The target was a carrier domain-containing protein from Actinomycetes.

Target sequence: MHTWDQRFESLLRAVLHDLPDDQQLTADLDTRAAGLTSLAAVDLLLNIEAAYGISIPEDLLKFESFRTPGALWSLVSLVVDRAADTDIANR

Starting antibody Fv, numbered sequentially along each chain: VH: DVQLQESGPSLVKPSQTLSLTCSVTGDSITRGYWSWIRKFPGNRLEYMGYVFPDGDAYYNPSLKSRISITRDTSKNQYYLDLNSVTTEDTATYYCANGVGVYWGQGTLVTVSA VL: DIVLTQSPATLSVTPGNSVSLSCRASQSVSAFLHWYQQKSHESPRLLIKYVKKLESGIPSRFSGSGSGTDFTLSINSVETEDFGMYFCQQDKSSPYTFGGGTKLEIK

Here is the predicted structure of the unmutated complex.
């Protein structure tokens, strides 16, 4: 079961080259085991920012945020929720 | 100075395929996602679907197997094909970037015998 | 599909007065709720993204509020250039959907 939308699913699958197309993208999946590289993680971040129209503050970026789809979606959700709060919208 | 511009026919006969092109200048379609949206007579907006730079596309279930959205990143263009049109497909068609900041000017497509 | 119900369908206002436009979602859209303006013969214009974030270049008389299923677009001291259609739009869940719109017109 996914709490994220199709655009997140598509962006993440595009960088998980070792994940079979018929395998479910689960919230606790180990992204490194599924083929995520450090370079691809940077590209993924840029695409998430473009797709959601957000800017993820550098101080919120952690190694753990990319370890699983659930952790990454939580980061995206946090930034979206803070964009609905004027304090975060200025970053 | 990002611009999107729709091009294609303004008149299509029933049962034919409606084909539109969105040309993007001032930004690259290699990031984010890119959408087609239409406005019916009576001011109803319908989000038709969107395409990612790698070619993955997602469609409104109401359009099901009739719709195809594709792209050509080397031309910085993306496309709408809507098959088997009826008069109910008469609408103004817009292309837009996924976040909805940039829109084309819209093109009215009339489906009439 | 998430249905967005906007009310009222038409809102008549004298310039200088303030108004609020309602958008109600059939299920939670979290903060994935955006507002557009569309004037006659123009493309939609993004006013507010993520409930409250005013898009660059949009006058500060526009503001948004709400959460989850109930959202409001407010216009403080309506100007003549503000008349037209207003749509809410959600991108929480595919298919993305628009509300039916509120027409803001001069009283």

All structures and outcomes described here were computed, and none was confirmed by experiment.

The first step put arginine in place of light-chain Tyr96. Of the two, the starting design and this variant, the better predicted binder was the starting design, which remained the current lead. The tyrosine, in CDR-L3, had grazed target Asp5 and Arg7, whereas the variant could not be placed reliably on the target. Repulsion from target Arg7 may have outweighed any attraction to the aspartate.

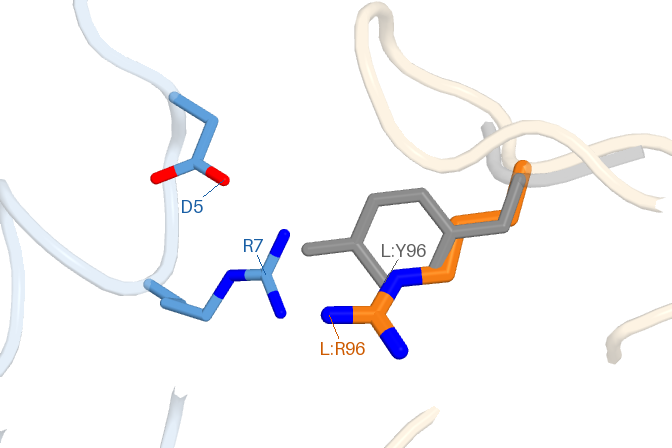
Arginine (orange) in place of light-chain Tyr96 (gray), with target Asp5 and Arg7 (blue). The close-ups each come from a single predicted structure, whose polar contacts are dashed; the text follows the consensus of the predictions, so the two can differ.

The binder bearing tyrosine in place of heavy-chain Phe52 and glutamate in place of light-chain Asp91 was predicted to hold the target far worse than the current lead. The phenylalanine had rested against target Arg7, Ser10 and Leu11, while the aspartate had held that same arginine through a salt bridge and a backbone hydrogen bond. Although the changes added only a hydroxyl and a methylene group, no dependable binding mode remained, and either could have been responsible.

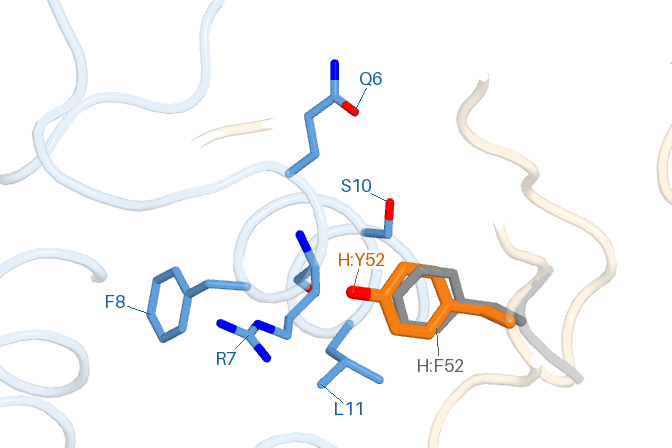
Tyrosine in place of heavy-chain Phe52, overlaid on the earlier pose, with target Arg7, Ser10 and Leu11.

Carrying phenylalanine in place of heavy-chain Tyr33, asparagine in place of heavy-chain Tyr58 and histidine in place of light-chain Phe32, the modelled complex appeared far less stable than the current lead. The two tyrosines had hydrogen-bonded to target Arg7 and Ser10, respectively, and the phenylalanine had lain against target Tyr52, Trp73 and Val80. Losing two hydroxyls and making a hydrophobic contact more polar were all plausible costs, but the variant's geometry was too uncertain to interpret.

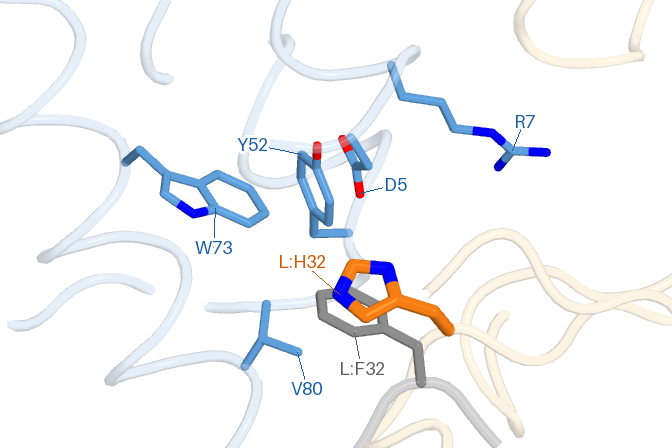
Histidine in place of light-chain Phe32, with target Tyr52, Trp73 and Val80.

Taken alone, serine in place of light-chain Asp91 gave a variant expected to bind far less tightly than the current lead. Its position on the target was unresolved. Serine is short and uncharged and cannot form the salt bridge to target Arg7, which suggested that this charge pair anchored the interface.

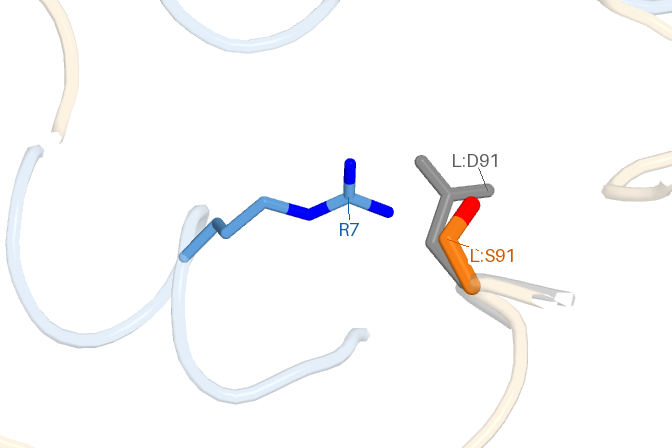
Serine in place of light-chain Asp91, with target Arg7.

The next change, lysine in place of heavy-chain Tyr33, greatly hurt predicted binding. In the current lead, this CDR-H1 tyrosine hydrogen-bonded to target Arg7 and pressed against both it and target Ala51. The variant found no convincing orientation, probably because lysine lacked the broad ring and brought a positive charge close to the arginine.

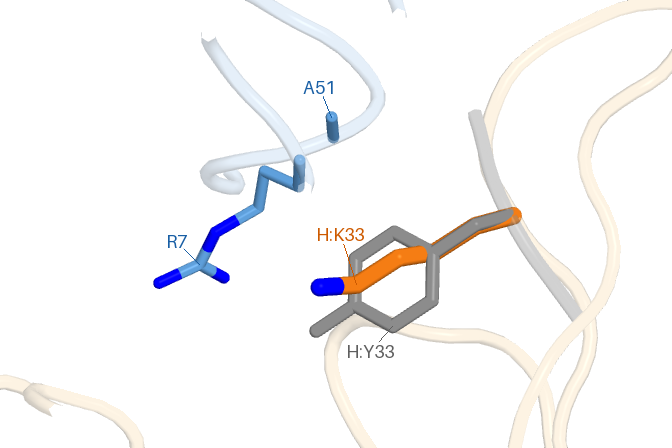
Lysine in place of heavy-chain Tyr33, overlaid on the earlier pose, with target Arg7 and Ala51.

The sixth step combined leucine in place of light-chain Ser30 with serine in place of light-chain Asp91. Between this variant and the current lead, the lead was by far the better predicted binder. Light-chain Ser30 had made no consistent target contact, and the variant's contacts could not be established. Removing the aspartate had already been damaging alone, and the leucine offered no evident rescue.

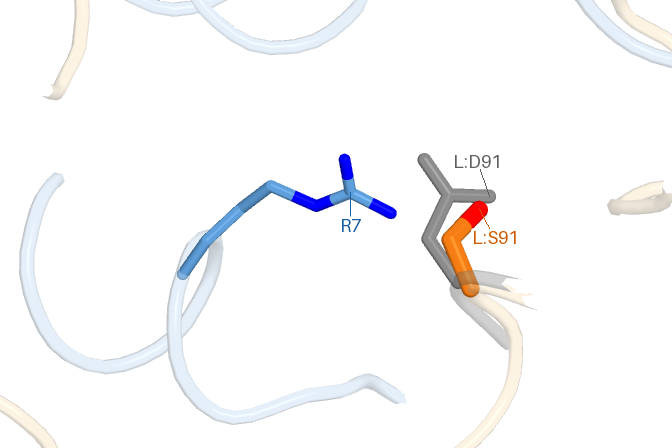
Serine in place of light-chain Asp91, overlaid on the earlier pose, with target Arg7.

A binder with alanine in place of heavy-chain Arg31, glutamine in place of heavy-chain Tyr50 and tyrosine in place of light-chain Ala31 was computed to bind far worse than the current lead. The arginine had formed a salt bridge with target Asp43 and leaned on target Leu46. Heavy-chain Tyr50 had only brushed target Gln6, as light-chain Ala31 had target Val80, Asp81 and Ala84. The lost charge pair or crowding by the new tyrosine might have contributed, but no reliable structure emerged to distinguish them.

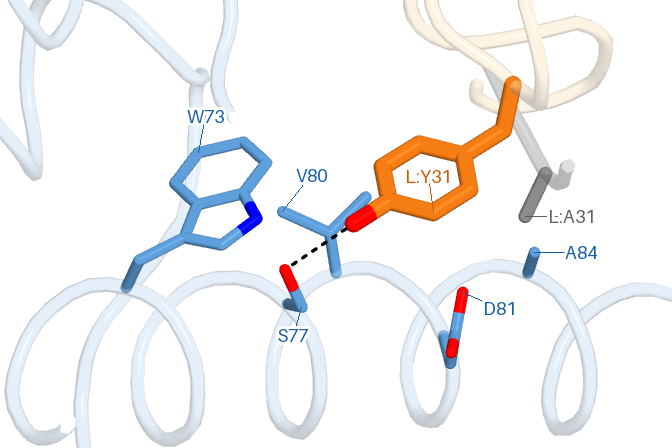
Tyrosine in place of light-chain Ala31, with target Trp73, Ser77, Val80, Asp81 and Ala84.

With isoleucine in place of light-chain Tyr50 and serine in place of light-chain Lys92, the predicted complex looked much less stable than the current lead. The CDR-L2 tyrosine had hydrogen-bonded to the backbone of target Tyr52 and covered target Ile54, Val80 and Ala83, whereas the lysine had scarcely reached target Thr3 and Asp5. The tyrosine therefore seemed the greater loss, although neither change was tested alone and the new arrangement was uncertain.

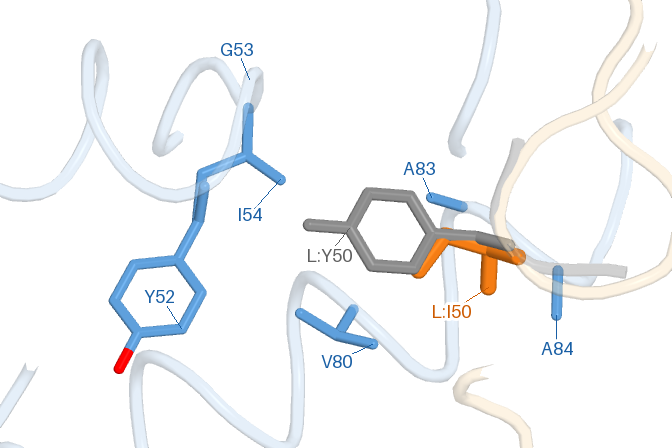
Isoleucine in place of light-chain Tyr50, overlaid on the earlier pose, with target Tyr52, Ile54, Val80 and Ala83.

Taken together, histidine in place of light-chain Phe32, aspartate in place of light-chain Tyr50 and glutamate in place of light-chain Asp91 were expected to give far weaker binding than the current lead. No well-defined complex was obtained. Two aromatic residues around target Val80 had become more polar, which presumably suited that hydrophobic surface poorly, while the partner of target Arg7 had been lengthened.

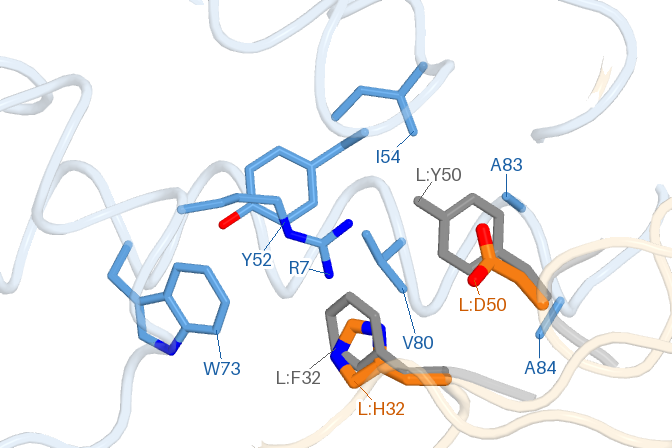
Histidine in place of light-chain Phe32 and aspartate in place of light-chain Tyr50, overlaid on the earlier pose, with target Tyr52, Ile54, Trp73 and Val80.

The tenth step introduced threonine in place of heavy-chain Val99 and threonine in place of light-chain Ser94. The pair helped predicted binding, and the variant became the current lead. Both sites nevertheless loosened: the valine's packing against target Tyr52 and Gly53 and the serine's hydrogen bond to target Gln6 gave way to glancing contacts. The benefit may have been indirect, since new hydrogen bonds joined heavy-chain Asp56 to target Ser10 and light-chain Tyr96 to target Arg7.

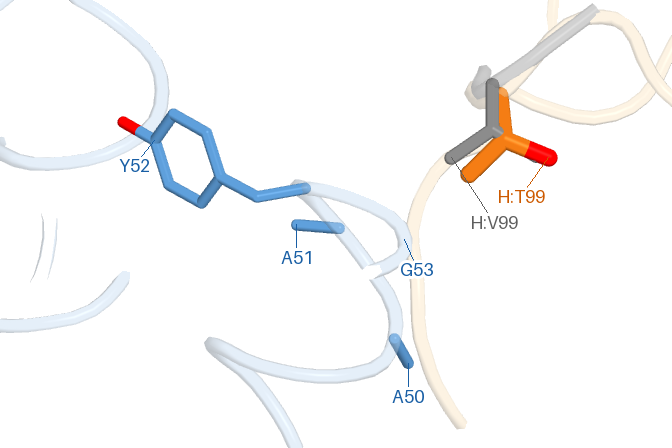
Threonine in place of heavy-chain Val99, with target Ala50, Ala51, Tyr52 and Gly53.

Phenylalanine was then put in place of heavy-chain Arg31. Of the two designs, the current lead was much the better predicted binder. The arginine had supplied a salt bridge to target Asp43, packing against target Leu46 and a hydrogen bond to target Asn47, while the phenylalanine merely rested on the asparagine. This stretch of helix apparently called for charge and hydrogen bonding, which a hydrophobic ring could not provide.

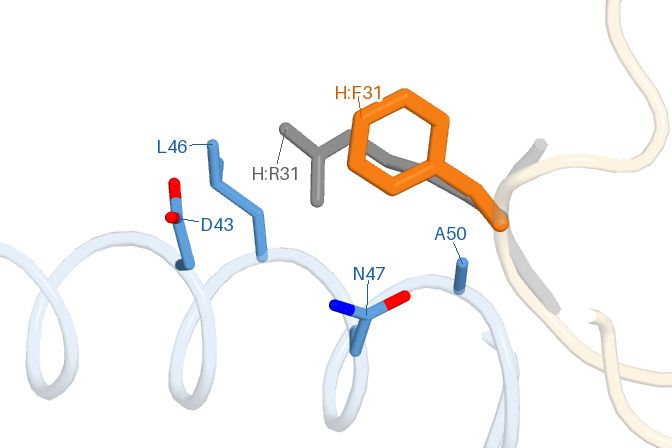
Phenylalanine in place of heavy-chain Arg31, with target Asp43, Leu46, Asn47 and Ala50.

The binder bearing serine in place of heavy-chain Thr30, proline in place of heavy-chain Gly32 and glycine in place of heavy-chain Thr99 was predicted to hold the target less well than the current lead. The threonines' faint contacts disappeared, but the proline fitted against target Leu11, Asn47 and Ala51, and CDR-L2 gained packing with target Ile54, Ala84 and Thr86. Meanwhile, heavy-chain Arg31 lost its salt bridge to target Asp43 and its contact with target Leu46. The rigid proline may have reshaped CDR-H1 at a cost that the extra packing did not repay.

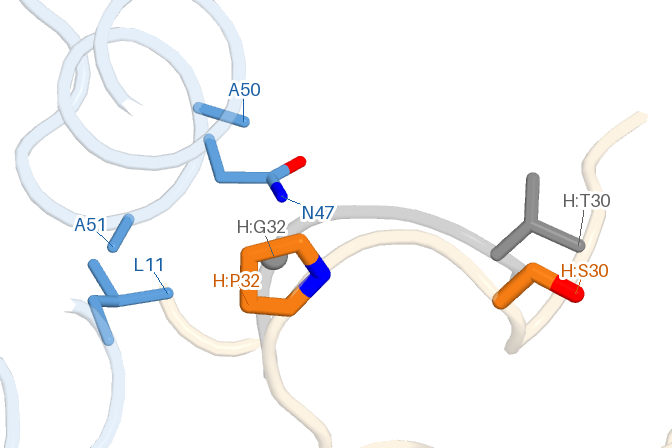
Proline in place of heavy-chain Gly32 and serine in place of heavy-chain Thr30, with target Leu11, Asn47, Ala50 and Ala51.

Carrying phenylalanine in place of heavy-chain Thr99, isoleucine in place of light-chain Val51 and glutamine in place of light-chain Lys52, the modelled complex appeared more stable than the current lead, and all three changes were kept. The phenylalanine settled against target Ala51, Tyr52 and Gly53, which threonine had only skimmed, while the isoleucine, like valine, just reached target Ala84. The glutamine exchanged a salt bridge with target Asp85 for a hydrogen bond to the backbone of target Ala83. Elsewhere, hydrogen bonds formed to target Asn47 and Gln6, while the two gained in the tenth step were lost. Fuller packing by CDR-H3 was a plausible explanation, but no single change could be credited.

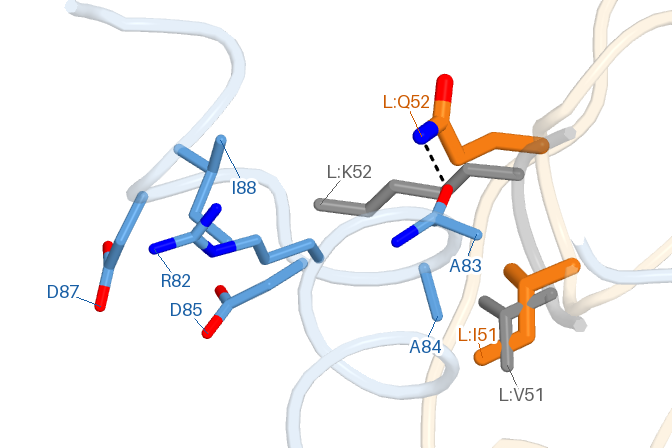
Glutamine in place of light-chain Lys52 and isoleucine in place of light-chain Val51, with target Ala83, Ala84 and Asp85.

In combination, asparagine in place of heavy-chain Phe99 and methionine in place of light-chain Tyr50 gave a variant expected to bind far less tightly than the current lead. Its placement was unreliable. The two rings had covered target Ala51 through Ile54 between them, and the tyrosine had also bonded to the backbone there. A small amide and a flexible thioether probably could not reproduce that fit.

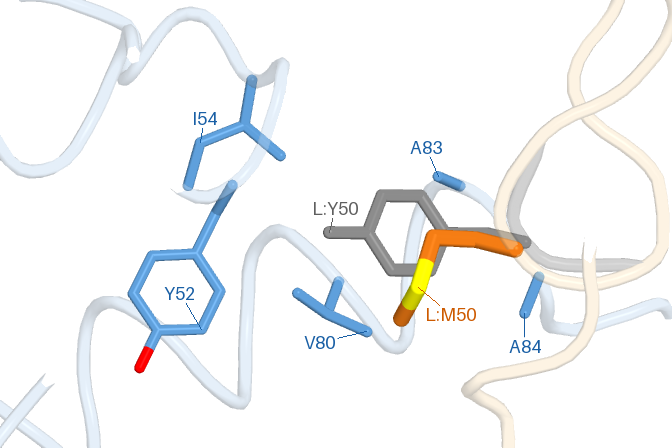
Methionine in place of light-chain Tyr50, overlaid on the earlier pose, with target Tyr52, Ile54, Val80, Ala83 and Ala84.

Putting leucine in place of light-chain Lys49 and phenylalanine in place of light-chain Asp91 severely hurt predicted binding relative to the current lead. The framework lysine had hydrogen-bonded to the backbone of target Gly53, and the aspartate had paired with target Arg7. Nonpolar side chains could do neither, and no trustworthy complex emerged. Given the fourth step, losing the aspartate may have been sufficient.

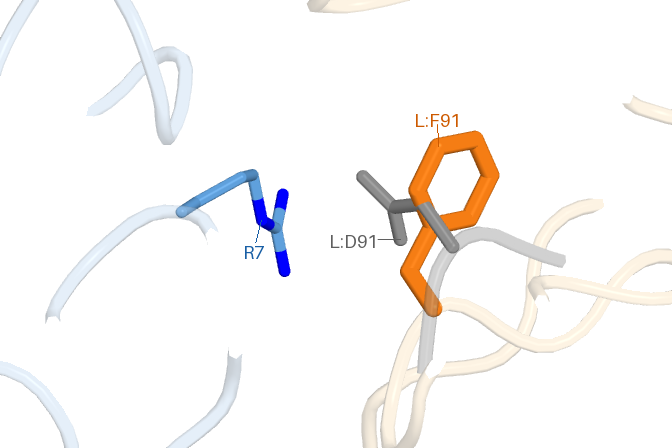
Phenylalanine in place of light-chain Asp91, with target Arg7.

The sixteenth step put leucine in place of heavy-chain Tyr58. Between this variant and the current lead, the better predicted binder was the variant, which was retained. The leucine still packed against target Gln6 but gave up the hydrogen bond to target Ser10. Heavy-chain Arg31 gained a hydrogen bond to target Asn47, while heavy-chain Tyr50 lost one to target Gln6 and heavy-chain Phe52 lost its packing with target Leu11. These contacts did not clearly explain the gain.

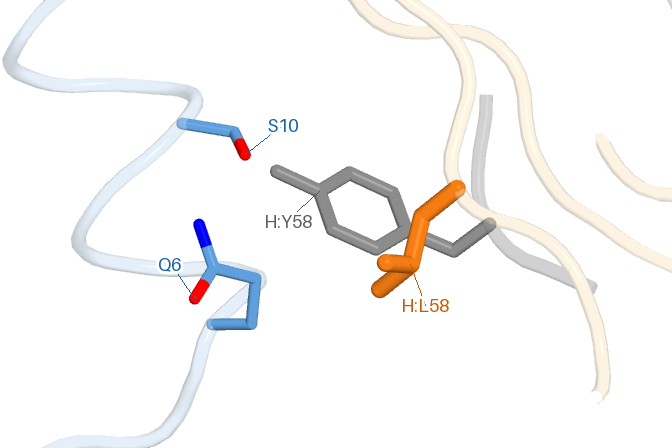
Leucine in place of heavy-chain Tyr58, with target Gln6 and Ser10.

This variant was the best overall, with a confidently modelled interface and far better predicted binding than the starting design. It carried the new residues heavy-chain Leu58 and Phe99 and light-chain Ile51, Gln52 and Thr94.

Final sequence: VH: DVQLQESGPSLVKPSQTLSLTCSVTGDSITRGYWSWIRKFPGNRLEYMGYVFPDGDALYNPSLKSRISITRDTSKNQYYLDLNSVTTEDTATYYCANGFGVYWGQGTLVTVSA VL: DIVLTQSPATLSVTPGNSVSLSCRASQSVSAFLHWYQQKSHESPRLLIKYIQKLESGIPSRFSGSGSGTDFTLSINSVETEDFGMYFCQQDKSTPYTFGGGTKLEIK

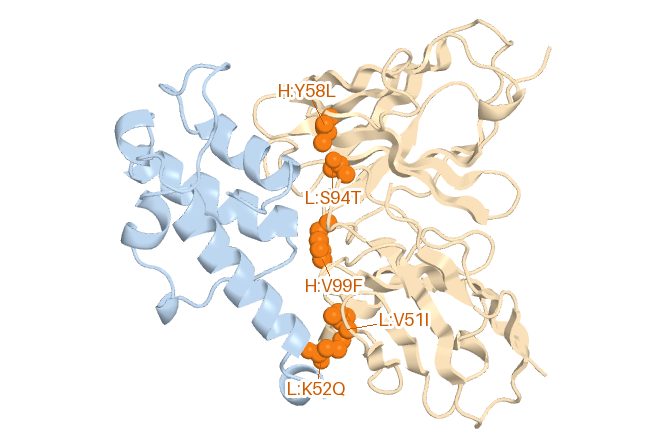
The whole final complex, with the target pale blue, the binder pale orange and side chains that differ from the start as orange spheres.

The predictions favored a binder that met two target charges with opposite ones: aspartate at light-chain 91 for target Arg7, and arginine at heavy-chain 31 for target Asp43. Around target Arg7 they favored aromatic residues, and single changes to positively charged ones at heavy-chain Tyr33 or light-chain Tyr96 were harmful. At heavy-chain 58, leucine was preferred to tyrosine despite the lost hydrogen bond.

Less directly, the combined changes supported phenylalanine at heavy-chain 52 beside target Arg7, and aromatic cover for the surface around target Tyr52 and Val80 from light-chain Phe32, light-chain Tyr50 and heavy-chain Phe99. The best design also met the nearby target backbone with hydrogen bonds from light-chain Lys49, Tyr50 and Gln52. The predictions argued against removing either anchoring salt bridge, replacing those covering rings with smaller or more polar side chains, and adding packing in CDR-H1 at the expense of its arginine's contacts.